User: What surface does this nanobody cover on its target, a bacterial dTDP-4-dehydrorhamnose 3,5-epimerase?

Target: MDLIETEFPGLLVIEPIVYRDKRGFFLESFNKKAFADKGLPTDFVQDNHAYSSGIGVVRGLHLQLPPHAQAKLVWVTRGAVSDVVVDLRKGSPTYKRSFRIELSAENFRRLFIPKGFAHGYETLTEENEFMYKVDAGYAPGSEAGIRWDDPELAISWKTGNPVLSDKDRELPLLAQFDSPFDF

Starting nanobody: QVQLQESGGGSVQAGGSLKLSCAASGRTFSEYLVGWFRQAPGQDREFVATISIGGYTLYADSVKGRFTISRDNAKNTGYLQMNSLKPEDTAVYYCAASGGLRTLGARLWDYWGQGTQVTVSS

A model of the two together, with the target as the first chain:
């Protein structure tokens, strides 16, 4: 697997080795030894799968707060998304900046997201299957987020009229968020 | 299911202080977000403050610096310390709990107390 560093410290794009033949393809979605050999976390405890129907579905921006903070490995197995993260680590050179990348079944990209990032995505295709691994289990009482349309972040979503959950529409703005994360 | 009961409301002069308590029963409070909302006559319930299970807080701008939310998970109790009270703080104050994402919308919170009246006179 190839690791691509971003301007965001610890935020990595991962391109797996894809083996193709007449039947299709094979890749390792996760290999513990390969991650360990690259100095990446290997202690993922939960895998999640989300299906979304329709273009312009927005999920996020979410994170879990300490003591249940999560690192994430994310990818798409059907369709495509615009994946968005926000660095909420105080003292980071990229603090309060957003990063965006397309993840698709066609490009096989993974994003490794350290603890201290808020995460969301926008669906770009009619059918989407979004996969991710986390290193801390679901802790709803630690779950928090930043509103998708935060004016300081000014994220350039492709849709002008997203489909969001009621809870995602009512998330606080970045200006209200006192981050517990330090770089 | 969690059941919530507020106490500590009352009347106070402007500049005064009150401390509200929220006692939980039924299930452990330690697995829930705790929030405080308030409702003045003829108004919708508005967000005041919330505290996560890890103790991380969020405040409405109108109360930031004057109010302090806290929780004691061992006693299944949440608190709202209200200092430098103003007449516009007059409202029924509600304790709320949620098993999910920290959101500002009152209608999106799962469990509610009955409310306690706070009256601030000039």
């Amino acid at each position: 697997m190839d690791l691509i560093e971003t301007e965001f410290p610890g935020l990595l794009v991962i391109e797996p080795i894809v083996y193709r033949d007449k039947r299709g393809f094979f890749l390792e979605s996760f290999n513990k030894k390969a991650f360990a050999d690259k100095g990446l976390p290997t202690d993922f405890v939960q895998d999640n799968h989300a299906y979304s129907s329709g273009i312009g579905v927005v999920r996020g921006l979410h994170l879990q707060l300490p003591p249940h903070a999560q690192a994430k490995l994310v990818w798409v197995t059907r369709g495509a998304v615009s994946d968005v993260v926000v660095d909420l680590r105080k003292g980071s050179p990229t603090y309060k900046r957003s990063f965006r990348i397309e993840l698709s079944a066609e490009n096989f990209r993974r994003l490794f997201i350290p603890k201290g990032f808020a995460h969301g995505y926008e669906t770009l295709t009619e059918e989407n299957e979004f996969m991710y691994k986390v290193d801390a289990g679901y802790a709803p009482g630690s779950e928090a987020g930043i509103r998708w349309d935060d004016p300081e972040l000014a994220i350039s979503w492709k849709t002008g009229n997203p489909v969001l959950s009621d809870k995602d529409r009512e998330l606080p703005l970045l200006a209200q968020f006192d981050s517990p994360f330090d770089f | 299911q969690v059941q919530l009961q507020e106490s500590g409301g009352g009347s106070v002069q402007a500049g005064g202080s009150l401390k509200l308590s929220c006692a939980a029963s039924g299930r452990t409070f330690s697995e829930y977000l705790v929030g405080w909302f308030r409702q003045a006559p003829g108004q919708d319930r508005e967000f005041v403050a919330t505290i996560s299970i890890g103790g991380y807080t969020l405040y409405a701008d109108s109360v930031k610096g004057r109010f302090t939310i806290s929780r004691d998970n061992a006693k299944n109790t949440g608190y709202l310390q209200m200092n430098s009270l103003k007449p516009e703080d007059t409202a029924v104050y509600y304790c709320a709990a949620s098993g999910g994402l920290r959101t500002l919308g009152a209608r999106l919170w799962d469990y509610w107390g009955q409310g306690t009246q706070v009256t601030v006179s000039s």

Reply: It covers a patch of loops, strands and short helices. Numbering each chain sequentially, CDR1 and CDR2 meet target G141, and CDR2 also reaches L65, P66, P172, Q176 and P180. CDR3 lies across target E143, A144 and the charged stretch from D166 to E170. All structures and effects here are computed by comparing predicted interfaces, and none is measured. Each design is judged against the reference, the best one so far.

User: What does I53V do in CDR2?

Reply: It is predicted to stabilize the complex and becomes the reference. Like isoleucine, valine rests against target G141 and shares a main-chain hydrogen bond with it. The shorter branch may fit more easily, though the unchanged contacts don't explain the gain.

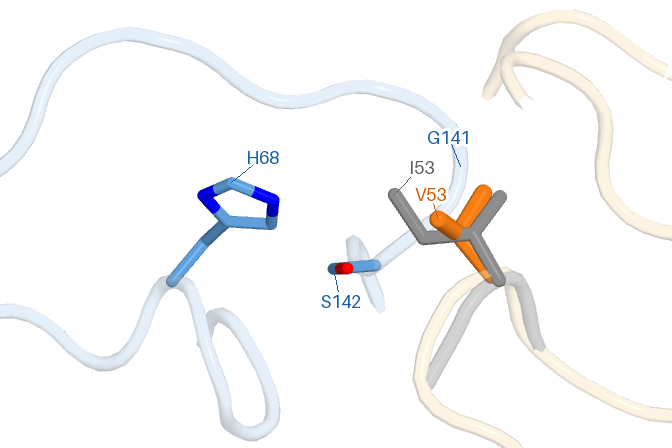
I53V beside target H68, G141 and S142, with the old side chain gray, the new one orange and target residues blue. The close-ups each come from a single predicted structure, whose polar contacts are dashed; the text goes by what most predictions agree on, which may be fewer bonds.

User: And E31D, in CDR1?

Reply: This design is less likely to bind, by the model, and is dropped. Both acids only graze target G141, so the contacts offer no reason.

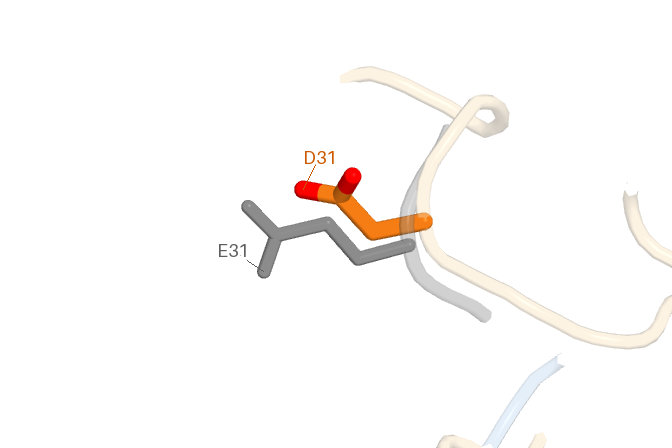
E31D, with no target residue close enough to draw.

User: What about R102W in CDR3?

Reply: Predicted stability is about the same, so R102 stays. Tryptophan keeps arginine's main-chain bond to target E143 and contact with A144, reaches L65, P172 and F177, and bonds to the G145 backbone. Binder L101 gains a bond to E143, but binder T103 loses one to the K167 backbone, perhaps offsetting the additions.

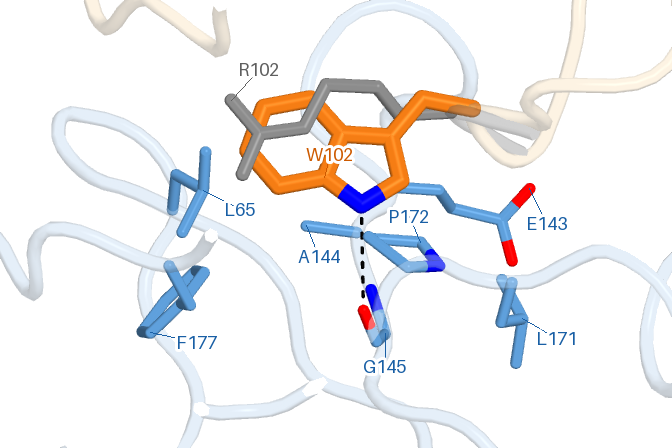
R102W among target L65, E143, A144, G145, L171, P172 and F177.

User: How does S98L fare, also in CDR3?

Reply: It is far less likely to bind, by the model, and is set aside. Serine has no steady target contact, and with leucine the nanobody cannot be placed reliably. An effect on loop shape is possible, but only a guess.

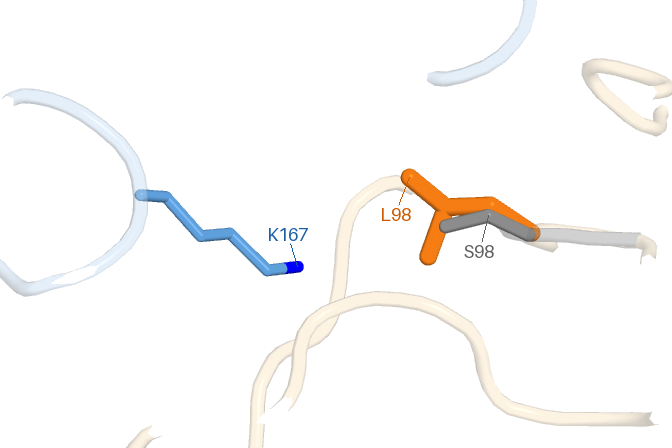
S98L laid onto the earlier design's pose, near target K167.

User: What happens with S52V in CDR2?

Reply: The model predicts strong destabilization, so serine remains. It brushes target L65 and G141, whereas the valine design finds no dependable placement. A branched, nonpolar side chain may crowd this spot.

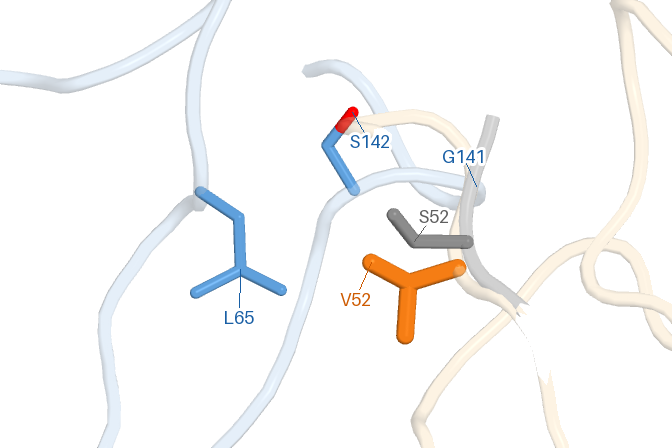
S52V overlaid on the earlier pose, with target L65, G141 and S142.

User: And L108T in CDR3?

Reply: That change is predicted to stabilize the complex greatly, making it the reference. Leucine lies against target D166, K167 and E170, while threonine touches only D166 and K167. Binder T103 also loses its bonds to the K167 and E170 backbones. Lost contacts hardly explain a gain, but a small polar residue plausibly suits this charged surface better.

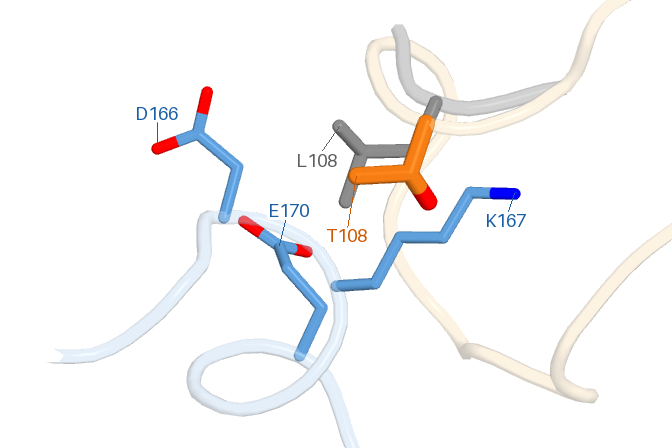
L108T facing target D166, K167 and E170.

User: What does G99F do in the same loop?

Reply: It is predicted to destabilize the complex and is not kept. Glycine skims target Y138 and P140; phenylalanine presses against both, and its backbone bonds to K167. These contacts look favorable and leave the loss unexplained.

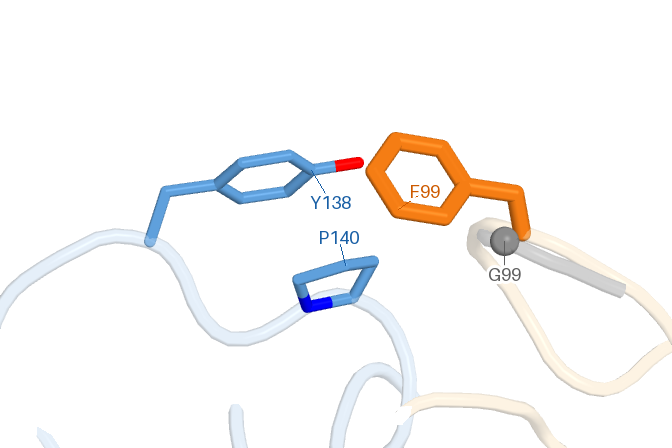
G99F next to target Y138 and P140.

User: How about S98K?

Reply: Binding is less likely, by the model, so S98 stays. Where serine makes no lasting contact, lysine puts a positive charge near target K167, which probably repels it. Binder G100 gains a main-chain bond to P140, but binder L101 loses contact with K167, and T108 with D166.

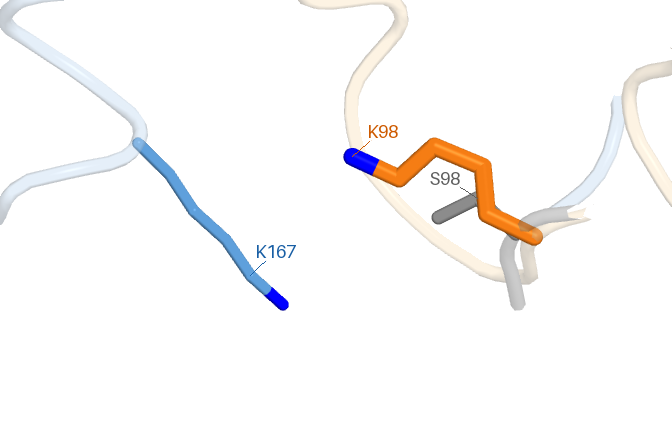
S98K near target K167.

User: And G105K, further along CDR3?

Reply: The complex is predicted to be less stable, and glycine is retained. Lysine turns a glancing contact with target E170 into a fuller one, and binder E31 gains a main-chain bond to G141. Despite the opposite charges, no salt bridge appears with E170. The loop may need glycine's flexibility.

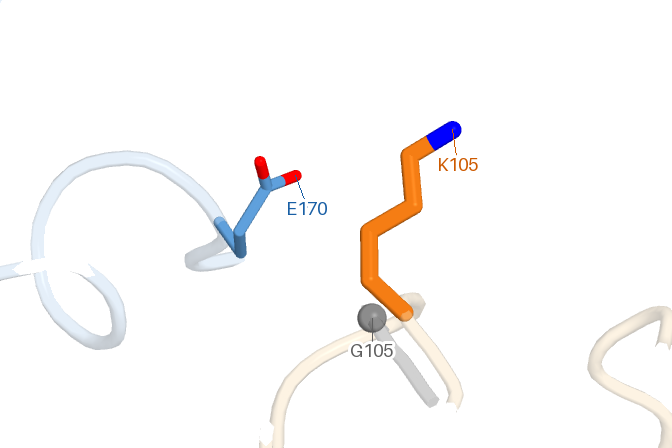
G105K beside target E170.

User: What does R102W do now that T108 is present?

Reply: Here it is predicted to stabilize the complex and joins the reference. Tryptophan again keeps the bond to target E143, adds one to the G145 backbone, and extends from A144 to L65, P172 and F177, a nonpolar group well suited to its ring. Binder G100 gains a backbone bond to K167. The T103 bond lost last time is already gone, which may let the benefit show.

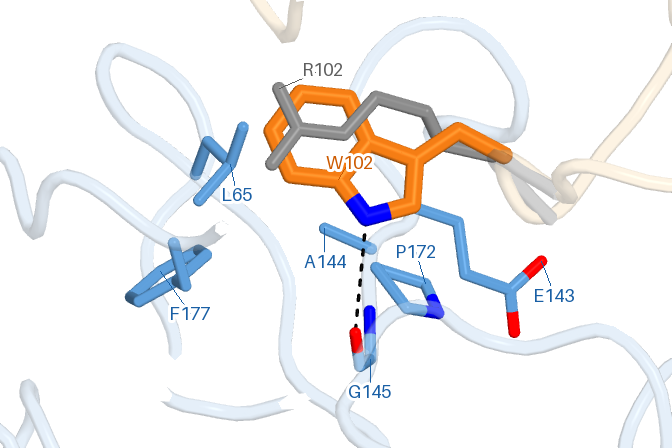
R102W with target L65, E143, A144, G145, P172 and F177.

User: What about G54D in CDR2?

Reply: It is predicted to destabilize the complex severely and is discarded. Glycine lightly touches target P66, P67 and S142. Aspartate leans on P67 and bonds to S142, and binder Y56 bonds to the P66 backbone. However, binder L33 loses its contact with G141, V53 its main-chain bond there, and G100 its bond to K167. The added side chain seems to push the nanobody out of register.

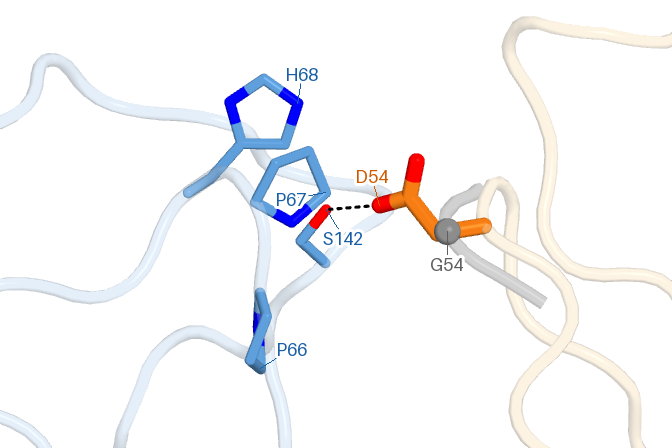
G54D among target P66, P67, H68 and S142.

User: How do Y32L, L58N, R107H and T108H fare together?

Reply: The design is much less likely to bind, by the model, and none is kept. In the reference, binder Y32 grazes target G141, L58 covers P172 and Q176, R107 forms a salt bridge with E170, and T108 meets D166 and K167. The variant has no trustworthy placement, and no single change can be blamed.

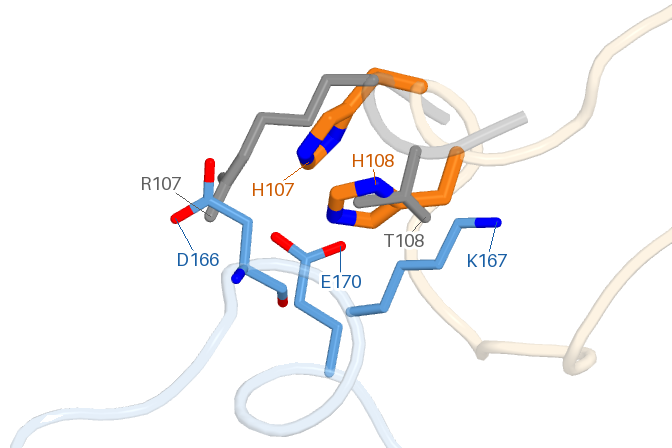
T108H and R107H near target D166, K167 and E170.

User: And G99F with W102 in place?

Reply: Predicted stability is essentially unchanged, so glycine stays. Phenylalanine firms up glycine's faint contact with target P140 and bonds to K167 through its backbone, but misses Y138. Its effect apparently depends on the rest of the loop.

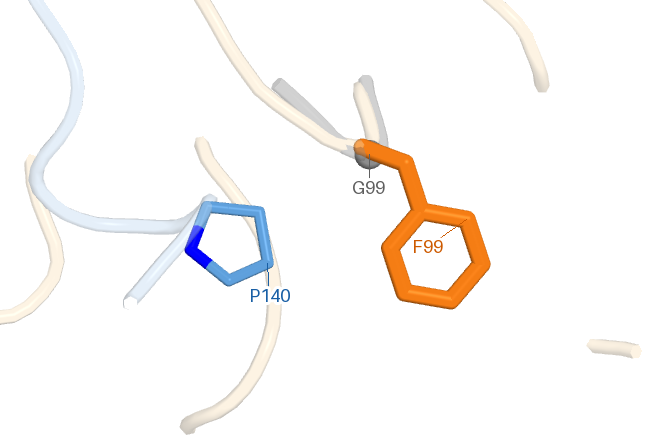
G99F against target P140.

User: What does G105Y do?

Reply: It is predicted to destabilize the complex sharply and is left out. Tyrosine rests on target E170, which glycine only brushes, and binder L101 gains a backbone bond to E143. As with lysine, more contact brings a loss, suggesting that the loop tolerates long or bulky side chains poorly here.

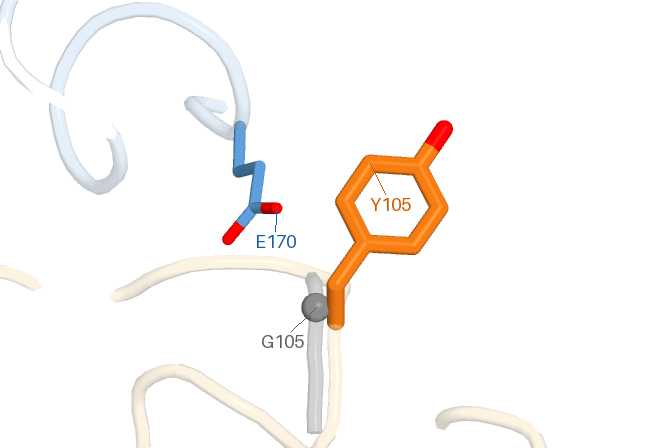
G105Y next to target E170.

User: What about combining E31D, Y56I, S98L and G99F?

Reply: This design is more likely to bind, by the model, and becomes the reference. D31 forms a main-chain bond with target G141, which E31 merely grazes. I56 keeps tyrosine's contacts with L65 and P180 but gives up P66. L98, like serine in the outgoing reference, just brushes K167. F99 lies against Y138 and P140, with a backbone bond to K167. Binder G100 swaps its bond to K167 for one to P140, and L101 bonds to E143.

E31D, S98L and G99F were each unfavorable or neutral alone in earlier designs, so context seems to matter. Y56I is untested alone, and no one change can take the credit.

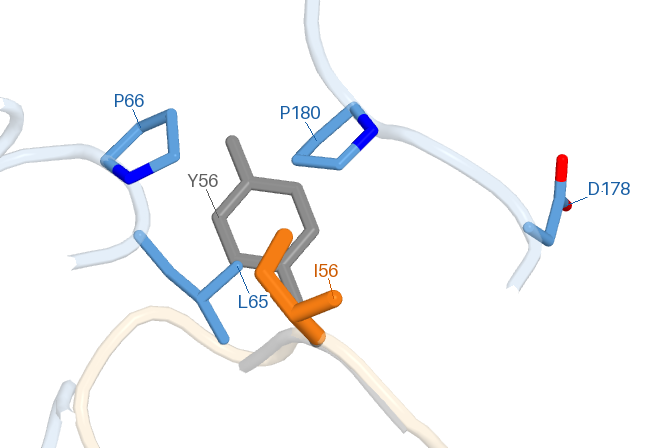
Y56I with target L65, P66, D178 and P180.

User: How does T108S compare?

Reply: The model finds it about equally likely to bind, so threonine stays. Serine keeps the contact with target K167 but not D166, while binder T103 trades its contact with E170 for a bond to that residue's backbone. Either small hydroxyl side chain appears to suit the site.

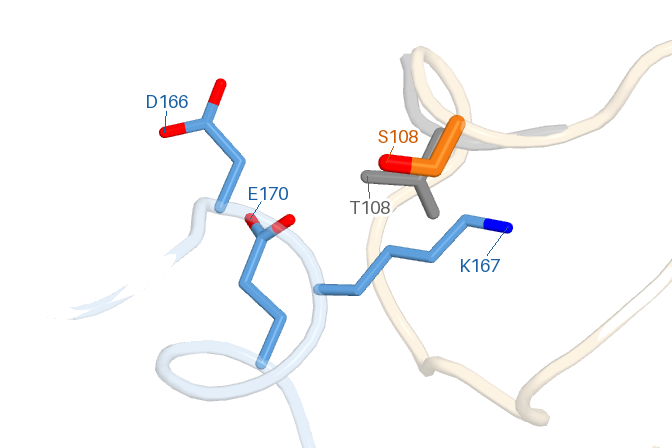
T108S facing target D166, K167 and E170.

User: And L101S in CDR3?

Reply: A large destabilization is predicted, and leucine is retained. It nestles among target H62, E143, A144, K167 and L171, with a backbone bond to E143. With serine, the model cannot settle on a placement, probably because so small and polar a residue leaves that pocket unfilled.

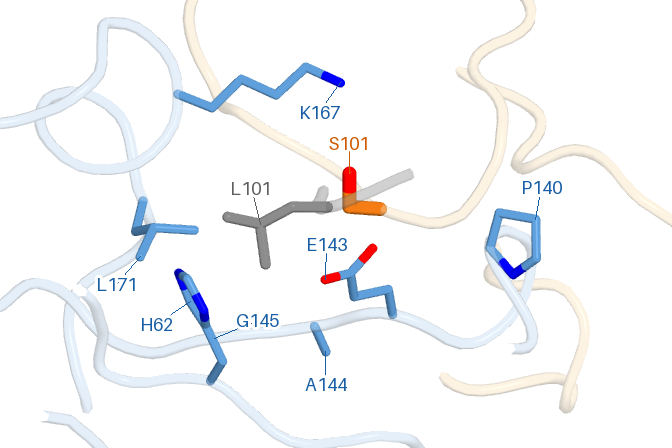
L101S laid onto the earlier pose, among target H62, P140, E143, A144, G145, K167 and L171.

User: What does F99M do?

Reply: It makes binding less likely, by the model, so F99 remains. Methionine still touches target P140 but loses Y138 and the backbone bond to K167. In this version of the loop, a flat ring seems to fit better than a flexible chain.

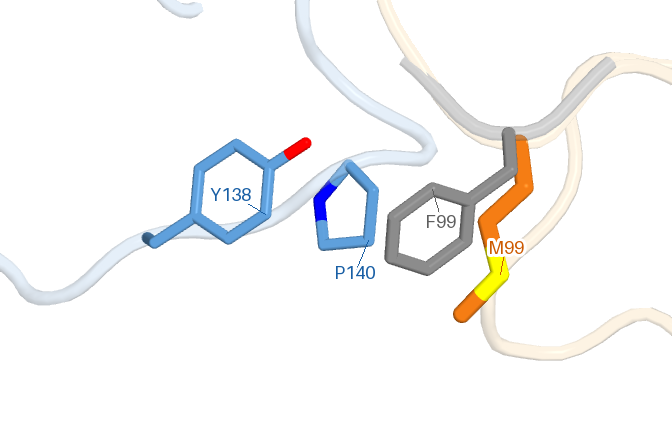
F99M beside target Y138 and P140.

User: Which design is best overall?

Reply: The one carrying E31D, I53V, Y56I, S98L, G99F, R102W and L108T. By the model, it is far more likely to bind than the start, and its interface is confidently predicted.

Final nanobody: QVQLQESGGGSVQAGGSLKLSCAASGRTFSDYLVGWFRQAPGQDREFVATISVGGITLYADSVKGRFTISRDNAKNTGYLQMNSLKPEDTAVYYCAALFGLWTLGARTWDYWGQGTQVTVSS

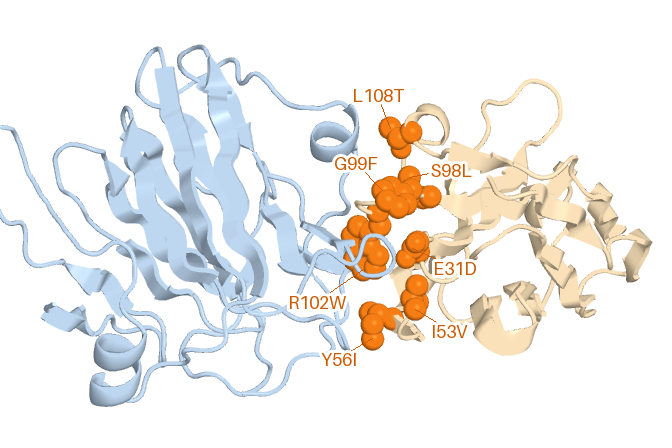
The final complex, with the target pale blue, the binder pale orange and side chains that differ from the start as orange spheres.

User: So what does this target want from a binder?

Reply: The predictions favor a nonpolar center in CDR3: leucine at binder 101, between target H62, A144 and L171, and tryptophan at 102, against L65, P172 and F177. They favor a small hydroxyl side chain at 108, facing target D166 and K167, and valine at 53, beside G141. Phenylalanine at 99 suits target Y138 and P140, but only in some contexts.

In the best design, main-chain bonds also tie binder 31 and 53 to target G141, 100 to P140, 102 to E143 and 104 to E170. Nonpolar residues at binder 56 and 58 cover the proline-rich edge.

The predictions favor keeping binder S52, G54 and G105 small, and avoiding serine at 101 and a positive charge at 98, near target K167. Extra contacts alone are a poor guide, especially when they replace a loop glycine or cost the hold on target G141.